The target is the lysozyme inhibitor LprI N-terminal domain-containing protein from Pseudoalteromonadaceae.

Target sequence: MIKNNSLTLLCALILLFTENALSMDDCILDDKATTNEAKKYIQCLDRNIANLKRTQKTWINKLNLDLEKIQEDTGNTQLLPIFTRSLTSHTRFLEDSCRWRYLQKMPNATQAAIVYKRCEILLLDQYIATLKQPL

Starting antibody Fv, with VH and VL each numbered sequentially: VH: QVQLVQSGAEVKKPGSSVKVSCKASGGEFFLFVFHWVRQAPGQGLEWMGEINVLYDTADYNQRFKGRVTITADESTSTAYMELSSLRSEDTAVYYCARPGGFIFFPDLGIWGQGTLVTVSS VL: DIVMTQTPLSLSVTPGQPASISCRSSQSLDDYDADGNLHWYLQKPGQSPQLLIYEISERASGVPDRFSGSGSGTDFTLKISRVEAEDVGVYYCMQHSENPLTFGQGTKLEIK

Folding the sequences together gives this model.
């Protein structure tokens, strides 16, 4: 991470990355949590999920524009359809991957919900990392 | 085992209000969205609205906006639906419902037994 | 509001024969998330509605395999391969694509 604001050539790059960076809350739940503490923890996970979904949408929109231009320039008409299919496949993978973890915790509904949301955060974060890879 | 137990039948006069309760057992009440659906005699099902207990936020079918209020009391694990300015066409069975599980389960998976509200002069 | 239209509104079926109920939505229920936004409910006489099929084709717990659902876009079908006496009641489709949640008018199934 570049800290110096005196590096004018890097300021534009830093601004671009910071505009796309979202802060994640540190969500903490102790082993002996009360019902209210579990509720607040779930709300914290929901905020992180919302931030990740916003970041994901931003990167998808950017890639759609970049890939549309590459497709136009090269004539590769399968580029956008394959990219679009990857989005659908990831959504399905996330839901199925997190659903069996949820079911494995039932009938403890609170733990089931927590495990699902933590799984969702992990998989959203991983997908965003793939979207950020340079073209 | 999750159960939704509703309050008993009511007979009301036009212009009055009714408040139906829905007590949930066997699960974490705050995790779920609770829905209200009504059925007039011999008619189909009509969604009235919902409450997200975790966020204490309600959403209503516009057909009932202004007359319906949906609330939840976490201390008693009870959801409520209040319908005001009653008319004879509000005569119906009122159901509460919630999802069978969190997030990806169908919204109306578990149903209460229904509460008949009769509005007559 | 998404309008859900069921056909037929009434069925009279000889036991052991198949039955088919159509549900059509006023706009597509498709989504990129691959999960269906169309569910089926059965209300037996004198009972609350009960979930029968969810996400277009998934049977709810305890539902016999003679029930199946299919469809996409705006057109959906519930099929019963062999109607039995306990299948009597009113069948509803319901969309969960957007609020307000909306139901079809219902299809009353009776035994001849």
């Amino acid at each position: 991470m570049i800290k110096n604001n005196s590096l004018t050539l890097l300021c534009a790059l830093i601004l671009l990355f910071t505009e796309n960076a979202l802060s994640m809350d540190d969500c903490i739940l102790d082993d002996k949590a009360t019902t209210n503490e579990a509720k607040k923890y779930i709300q914290c996970l929901d905020r992180n999920i919302a931030n990740l979904k916003r970041t994901q949408k931003t990167w998808i929109n950017k890639l759609n524009l970049d890939l549309e231009k590459i497709q136009e320039d090269t004539g590769n008409t399968q580029l956008l359809p394959i990219f679009t299919r990857s989005l659908t496949s990831h959504t399905r993978f996330l839901e199925d991957s997190c659903r069996w973890r949820y079911l494995q915790k039932m009938p403890n509904a609170t733990q089931a919900a927590i495990v699902y949301k933590r799984c969702e955060i992990l998989l959203l974060d991983q997908y965003i990392a793939t979207l950020k890879q340079p073209l | 085992q999750v159960q939704l137990v509703q309050s008993g039948a009511e007979v009301k006069k036009p212009g009055s209000s009714v408040k139906v309760s829905c007590k949930a057992s066997g699960g974490e009440f705050f995790l779920f969205v609770f829905h209200w659906v009504r059925q007039a005699p011999g008619q189909g099902l009509e969604w009235m609205g919902e409450i997200n207990v975790l966020y204490d936020t309600a959403d209503y079918n516009q057909r009932f906006k202004g007359r319906v209020t949906i609330t939840a009391d976490e201390s008693t694990s009870t959801a409520y639906m209040e319908l005001s300015s009653l008319r004879s066409e509000d005569t119906a069975v009122y159901y509460c419902a919630r999802p069978g599980g969190f997030i990806f389960f169908p919204d109306l998976g578990i149903w209460g037994q229904g509460t008949l509200v009769t509005v007559s002069s | 509001d998404i309008v859900m239209t069921q056909t037929p509104l009434s069925l009279s079926v000889t036991p052991g024969q198949p039955a088919s109920i159509s549900c059509r939505s006023s706009q597509s229920l498709d989504d990129y998330d691959a999960d269906g936004n169309l569910h089926w409910y059965l209300q037996k006489p004198g009972q609350s509605p009960q979930l029968l099929i969810y996400e277009i084709s998934e049977r709810a717990s305890g539902v016999p395999d003679r029930f199946s659902g299919s469809g996409s876009g705006t057109d959906f079908t519930l099929k019963i391969s062999r109607v039995e006496a306990e299948d009597v009641g009113v069948y509803y489709c319901m969309q969960h694509s957007e609020n307000p949640l909306t139901f079809g008018q219902g299809t009353k199934l009776e035994i001849k």

All structures and effects on binding described here are computed predictions, presumably reasonable but not measured.

## Variant 1: VH E28R

VH E28R reverses the charge of a CDR-H1 glutamate that rests against target A109 and T110. The resulting antibody is predicted to bind far more loosely than the starting design, which remains the incumbent. The variant cannot be placed on the target with confidence, so it is unclear whether the charge or the bulk of arginine is responsible.

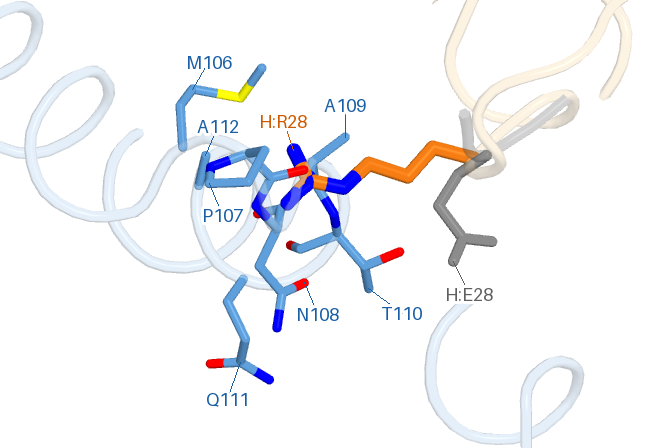
VH E28R laid onto the earlier design's pose near target M106 to A112, with the old side chain gray, the new one orange and target residues blue. The close-ups each come from a single predicted structure, whose polar contacts are dashed; the text counts only contacts that most of the models share.

## Variant 2: VL D31S

VL D31S replaces a CDR-L1 aspartate that has no consistent contact with the target. Predicted recognition improves over the incumbent, and the edit is carried forward. Serine makes no lasting contact either, but the interface shifts elsewhere. VH F102 gains packing with target R99 and L103, and VH I103 with target Y102. Meanwhile VH E28 leaves target T110, and VH L54 and F102 lose their backbone hydrogen bonds to target Q43 and Y102, respectively. Removing a charge from this acidic loop may let the antibody settle differently.

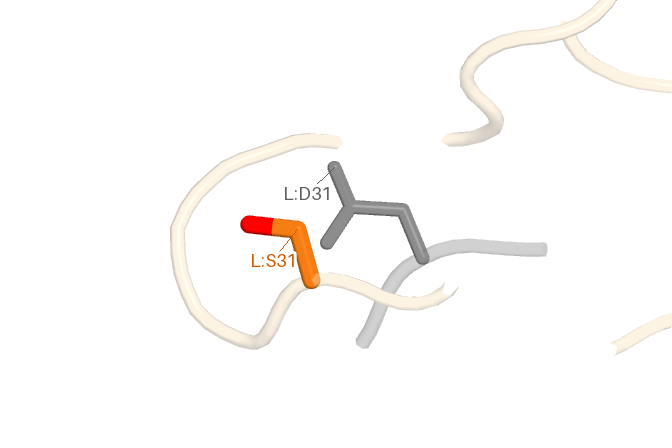
VL D31S, with no target residue close enough to be drawn.

## Variant 3: VL A34R

VL A34R enlarges a CDR-L1 alanine that only grazes target T91 and E95. Carrying this edit, the antibody is essentially unchanged in predicted binding, and the incumbent stays. Arginine brushes the same residues without forming a salt bridge to target E95, which may explain why its charge adds little.

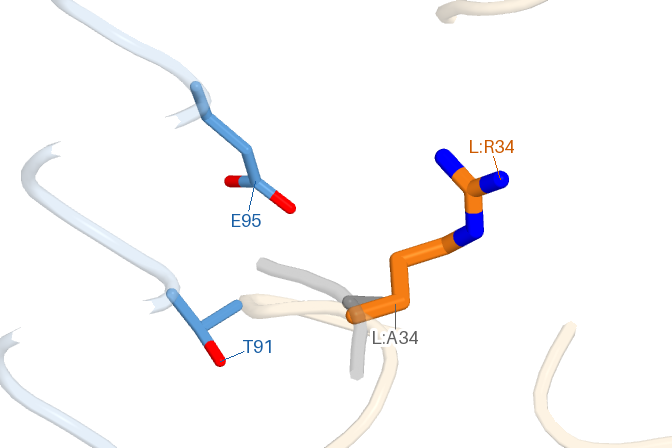
VL A34R with target T91 and E95.

## Variant 4: VH L31H/VL D33Y

VH L31H/VL D33Y alters a CDR-H1 leucine lying against target A109 and a CDR-L1 aspartate in marginal contact with target T91. The result is modelled as a far looser binder than the incumbent and is dropped. No reliable pose emerges. Polar histidine may suit the alanine's methyl group less well than leucine does, but the two edits cannot be separated.

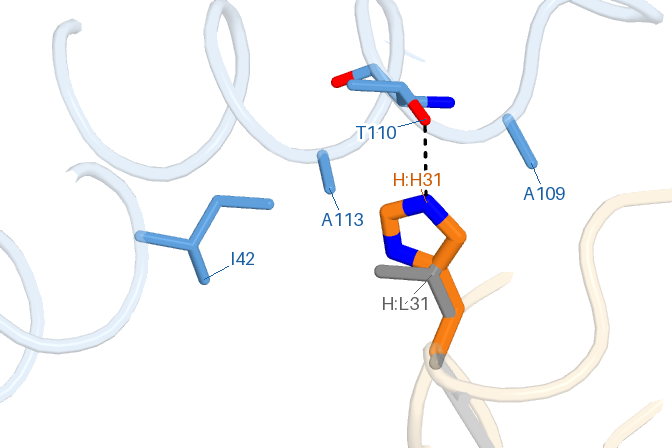
VH L31H with target I42, A109, T110 and A113.

## Variant 5: VH F104K

VH F104K replaces a CDR-H3 phenylalanine packed against target Y116 and K117. Computed recognition is about equal to that of the incumbent, which is retained. Lysine forms a salt bridge with target E120 but also approaches the like-charged target K53, while VH Y55 gains packing with target D46. The new attractions plausibly just offset the repulsion and the lost aromatic packing.

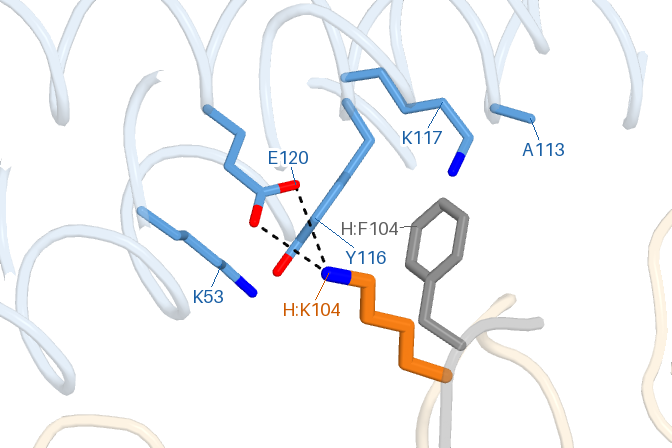
VH F104K with target K53, A113, Y116, K117 and E120.

## Variant 6: VH F30P/Y55N

VH F30P/Y55N removes two aromatic rings. VH F30, in CDR-H1, lies against target T35, K39 and I42, while VH Y55, in CDR-H2, contacts target Q43 and hydrogen-bonds to target D46. With both edits, predicted binding is severely impaired relative to the incumbent, and neither is kept. The bound arrangement is uncertain. Lost packing is a likely cause, and proline may also distort its loop, though neither edit can be singled out.

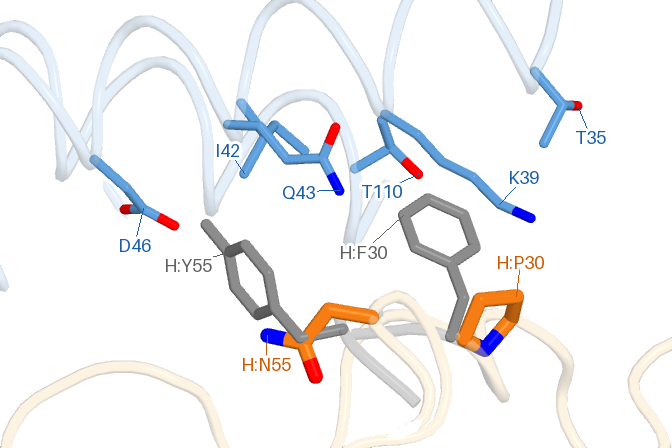
VH F30P/Y55N laid onto the earlier design's pose, with target T35, K39, I42, Q43, D46 and T110.

## Variant 7: VH F32Y/VL D35P

VH F32Y/VL D35P changes a CDR-H1 phenylalanine without stable target contacts and a heavily engaged CDR-L1 aspartate. The aspartate forms salt bridges with target R92 and R99, but also presses against the like-charged target E95, to which it makes a backbone hydrogen bond. The variant is predicted to be a tighter binder and becomes the incumbent.

Proline sits against target T88, T91 and R92, VH Y32 lightly touches target Y102 and A109, and VL E55 gains a salt bridge with target R92. Trading repulsion for packing, while another acid takes up the arginine, could explain the gain, although neither edit is tested alone.

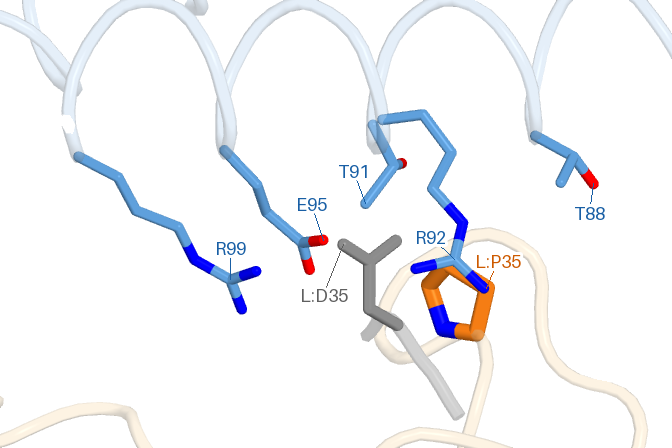
VL D35P with target T88, T91, R92, E95 and R99.

## Variant 8: VH I103D/VL D33E

VH I103D/VL D33E replaces a CDR-H3 isoleucine that packs with target Y102 and A113 and makes a backbone hydrogen bond to the former. It also lengthens the CDR-L1 aspartate that skims target T91. Predicted recognition is far poorer than in the incumbent, and the pair is discarded. No dependable pose is obtained. Placing a carboxylate against a largely nonpolar patch may be costly, but the VL edit could also contribute.

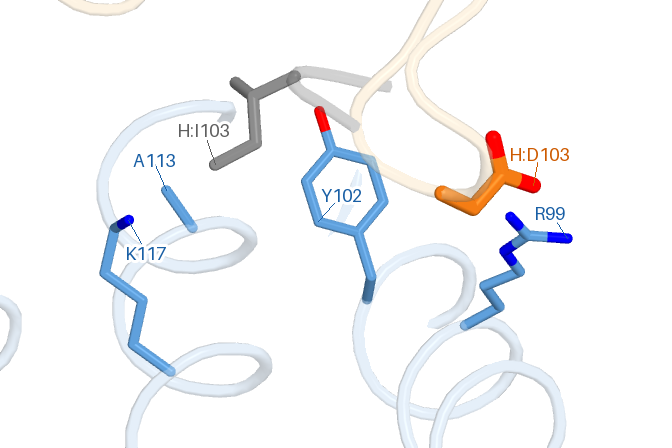
VH I103D laid onto the earlier design's pose, with target R99, Y102, A113 and K117.

## Variant 9: VH I103D

VH I103D now appears alone, removing the same isoleucine from target Y102 and A113. The antibody is impaired in modelled binding, though less severely than with the pair, and the incumbent stands. Aspartate loses the isoleucine's contacts and only just reaches target K117. VH F102 leaves target L103 and picks up target A113 and K117, VH F105 meets target Y102, and the bridge from VL E55 to target R92 breaks. This patch apparently prefers a hydrophobic side chain to a short, charged one.

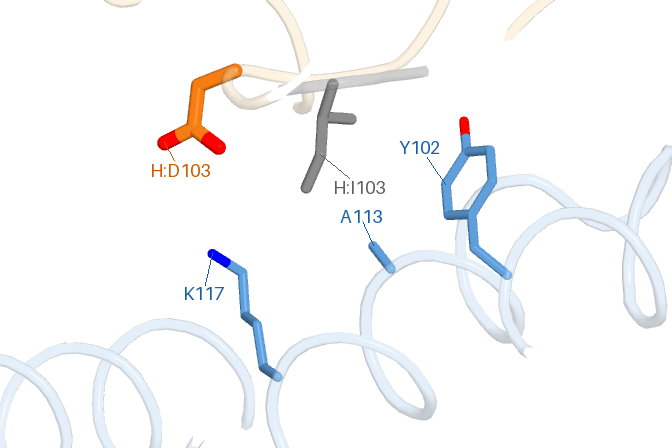
VH I103D with target Y102, A113 and K117.

## Variant 10: VH F30E/I103L/F104M/VL E55Y

VH F30E/I103L/F104M comes together with VL E55Y. In the incumbent, VH F30 contacts target T35, K39 and I42, VH I103 contacts target Y102 and A113, and VH F104 lies against target Y116. VL E55, in CDR-L2, forms salt bridges with target R92 and R99 near target E95. The resulting antibody is expected to bind far more loosely and is set aside. Its placement is unresolved. Charging a packing position and removing the arginines' partner are the more drastic changes chemically, but any of the four edits may contribute.

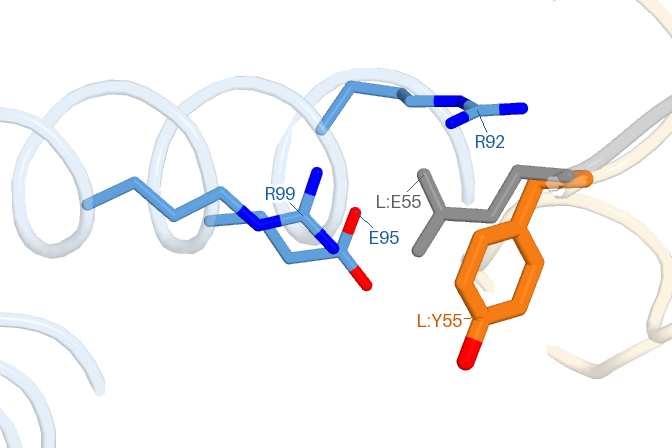
VL E55Y laid onto the earlier design's pose, with target R92, E95 and R99.

## Variant 11: VH P106R/VL D33E/A34R/E98D

VH P106R, in CDR-H3, accompanies VL D33E/A34R/E98D, in CDR-L1 and CDR-L3. Of the old residues, only VL D33 has even a faint contact, with target T91. Recognition is predicted to improve, and all four edits pass into the incumbent.

VL E33 forms a salt bridge with target K57, while the other three new residues make no persistent contact. The longer reach of glutamate is a plausible explanation, but it is not isolated. VL D33E also occurs in the unfavorable variant 8, so any benefit may depend on its context.

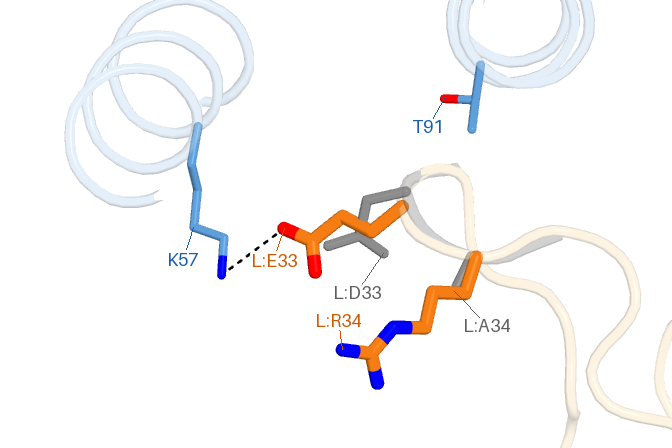
VL D33E/A34R with target K57 and T91.

## Variant 12: VH D107E

VH D107E lengthens a CDR-H3 aspartate that has no regular partner on the target. With this edit, computed binding is about unchanged, and the incumbent is kept. Glutamate preserves the charge and likewise finds no partner, which probably accounts for the neutral result.

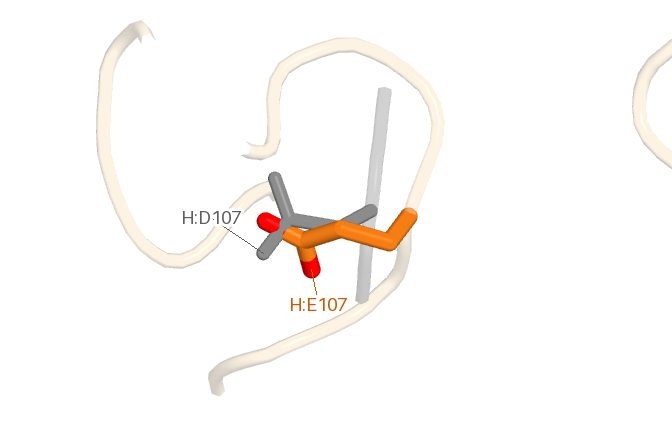
VH D107E, with no target residue near enough to be shown.

## Variant 13: VH Y55F

VH Y55F removes the hydroxyl from the tyrosine that packs with target Q43 and D46 and hydrogen-bonds to the latter. The variant is a looser predicted binder than the incumbent and is not retained. Phenylalanine preserves the packing but loses the hydrogen bond. VH L54 regains its backbone hydrogen bond to target Q43, apparently without compensating, which suggests that the hydroxyl itself matters.

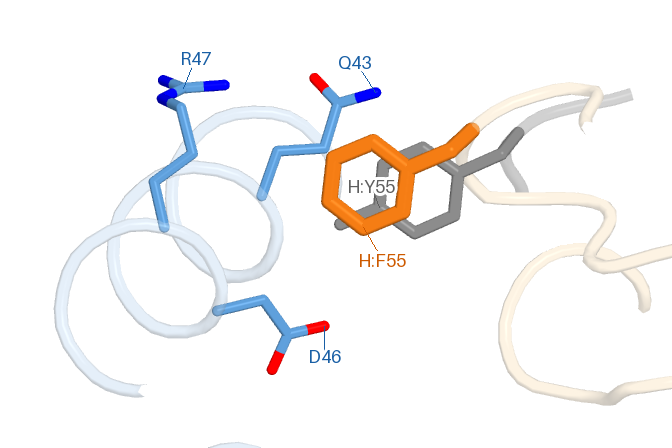
VH Y55F with target Q43, D46 and R47.

## Variant 14: VH G101Y/F105S

VH G101Y/F105S changes two CDR-H3 residues, a glycine that grazes target Y102 and a phenylalanine resting on target R99. Modelled recognition roughly matches that of the incumbent, which stays. Neither new residue keeps a stable target contact. The old contacts may be dispensable, or the edits may offset each other.

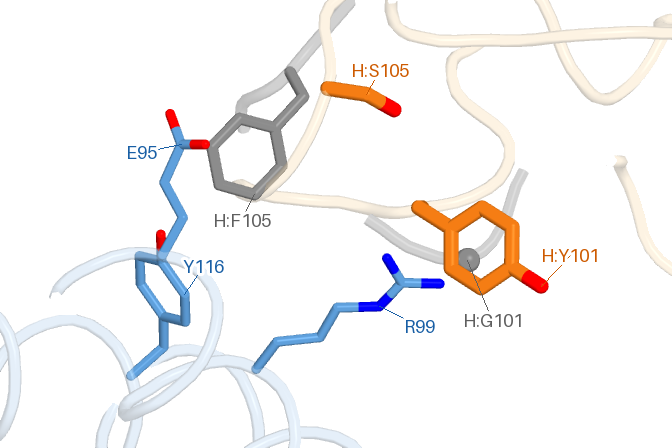
VH G101Y/F105S with target E95, R99 and Y116.

## Variant 15: VH L54Y/Y55R

VH L54Y/Y55R alters neighbors in CDR-H2. The leucine lies against target K39 and Q43, and the tyrosine against target Q43 and D46, hydrogen-bonding to the aspartate. Carrying both edits, the antibody is impaired in predicted binding, and the incumbent remains. VH Y54 contacts target K39, I42, Q43 and D46, with a backbone hydrogen bond to the glutamine and a hydrogen bond to the aspartate. VH R55 packs against target D46 and forms a salt bridge with it. These seemingly favorable contacts do not explain the loss.

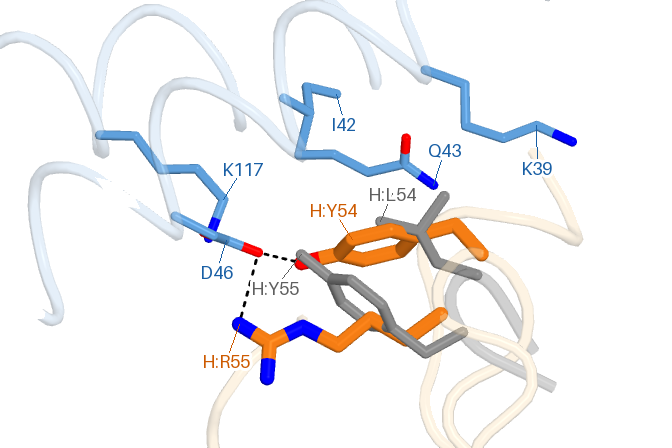
VH L54Y/Y55R with target K39, I42, Q43, D46 and K117.

## The resulting design and the target's preferences

The best design overall is variant 11, which carries VH F32Y/P106R and VL D31S/D33E/A34R/D35P/E98D. It is predicted to bind far better than the starting design, and its interface is modelled with confidence.

Final sequence: VH: QVQLVQSGAEVKKPGSSVKVSCKASGGEFFLYVFHWVRQAPGQGLEWMGEINVLYDTADYNQRFKGRVTITADESTSTAYMELSSLRSEDTAVYYCARPGGFIFFRDLGIWGQGTLVTVSS VL: DIVMTQTPLSLSVTPGQPASISCRSSQSLDSYERPGNLHWYLQKPGQSPQLLIYEISERASGVPDRFSGSGSGTDFTLKISRVEAEDVGVYYCMQHSDNPLTFGQGTKLEIK

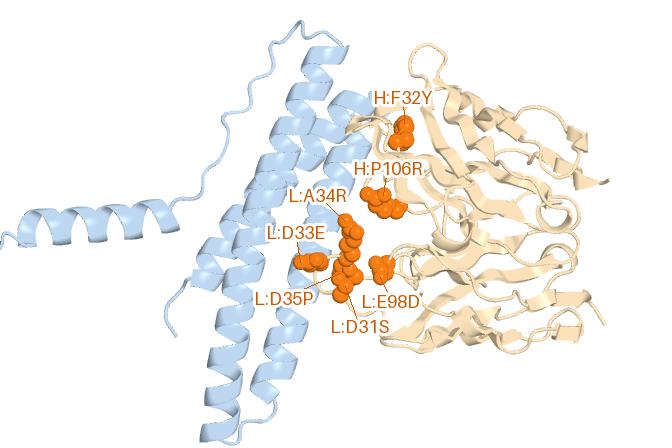
The whole final complex, with the target pale blue, the binder pale orange and side chains that differ from the start as orange spheres.

On VH, the predictions favor keeping the starting antibody's largely hydrophobic packing. VH F30 and L54 lie against target K39, which also pairs with framework VH E74, and VH L31 covers target A109. VH F102, F104 and F105 meet target Y102, Y116 and R99, respectively, although the last two phenylalanines appear replaceable. Single edits give the clearest preferences: tyrosine over phenylalanine at VH 55, where it can hydrogen-bond to target D46, glutamate over arginine at VH 28, and isoleucine over aspartate at VH 103. The latter two positions, however, are not among the final design's main contacts.

On VL, the predictions favor fewer, better placed acids. VL E33 reaches target K57 and VL E55 pairs with target R99, while neutral serine is preferred to aspartate at VL 31. VL P35 fits against target T88, T91 and R92, and VL Y32 adds aromatic packing with target I60 and L87 and a backbone hydrogen bond to target T91. Support for VL E33 and P35 comes only from combined edits. Overall, the predictions argue against stripping the aromatic rings from VH 30 and 55 together, putting an acid into the patch at target Y102 and A113, or assuming that an added salt bridge is enough to tighten binding.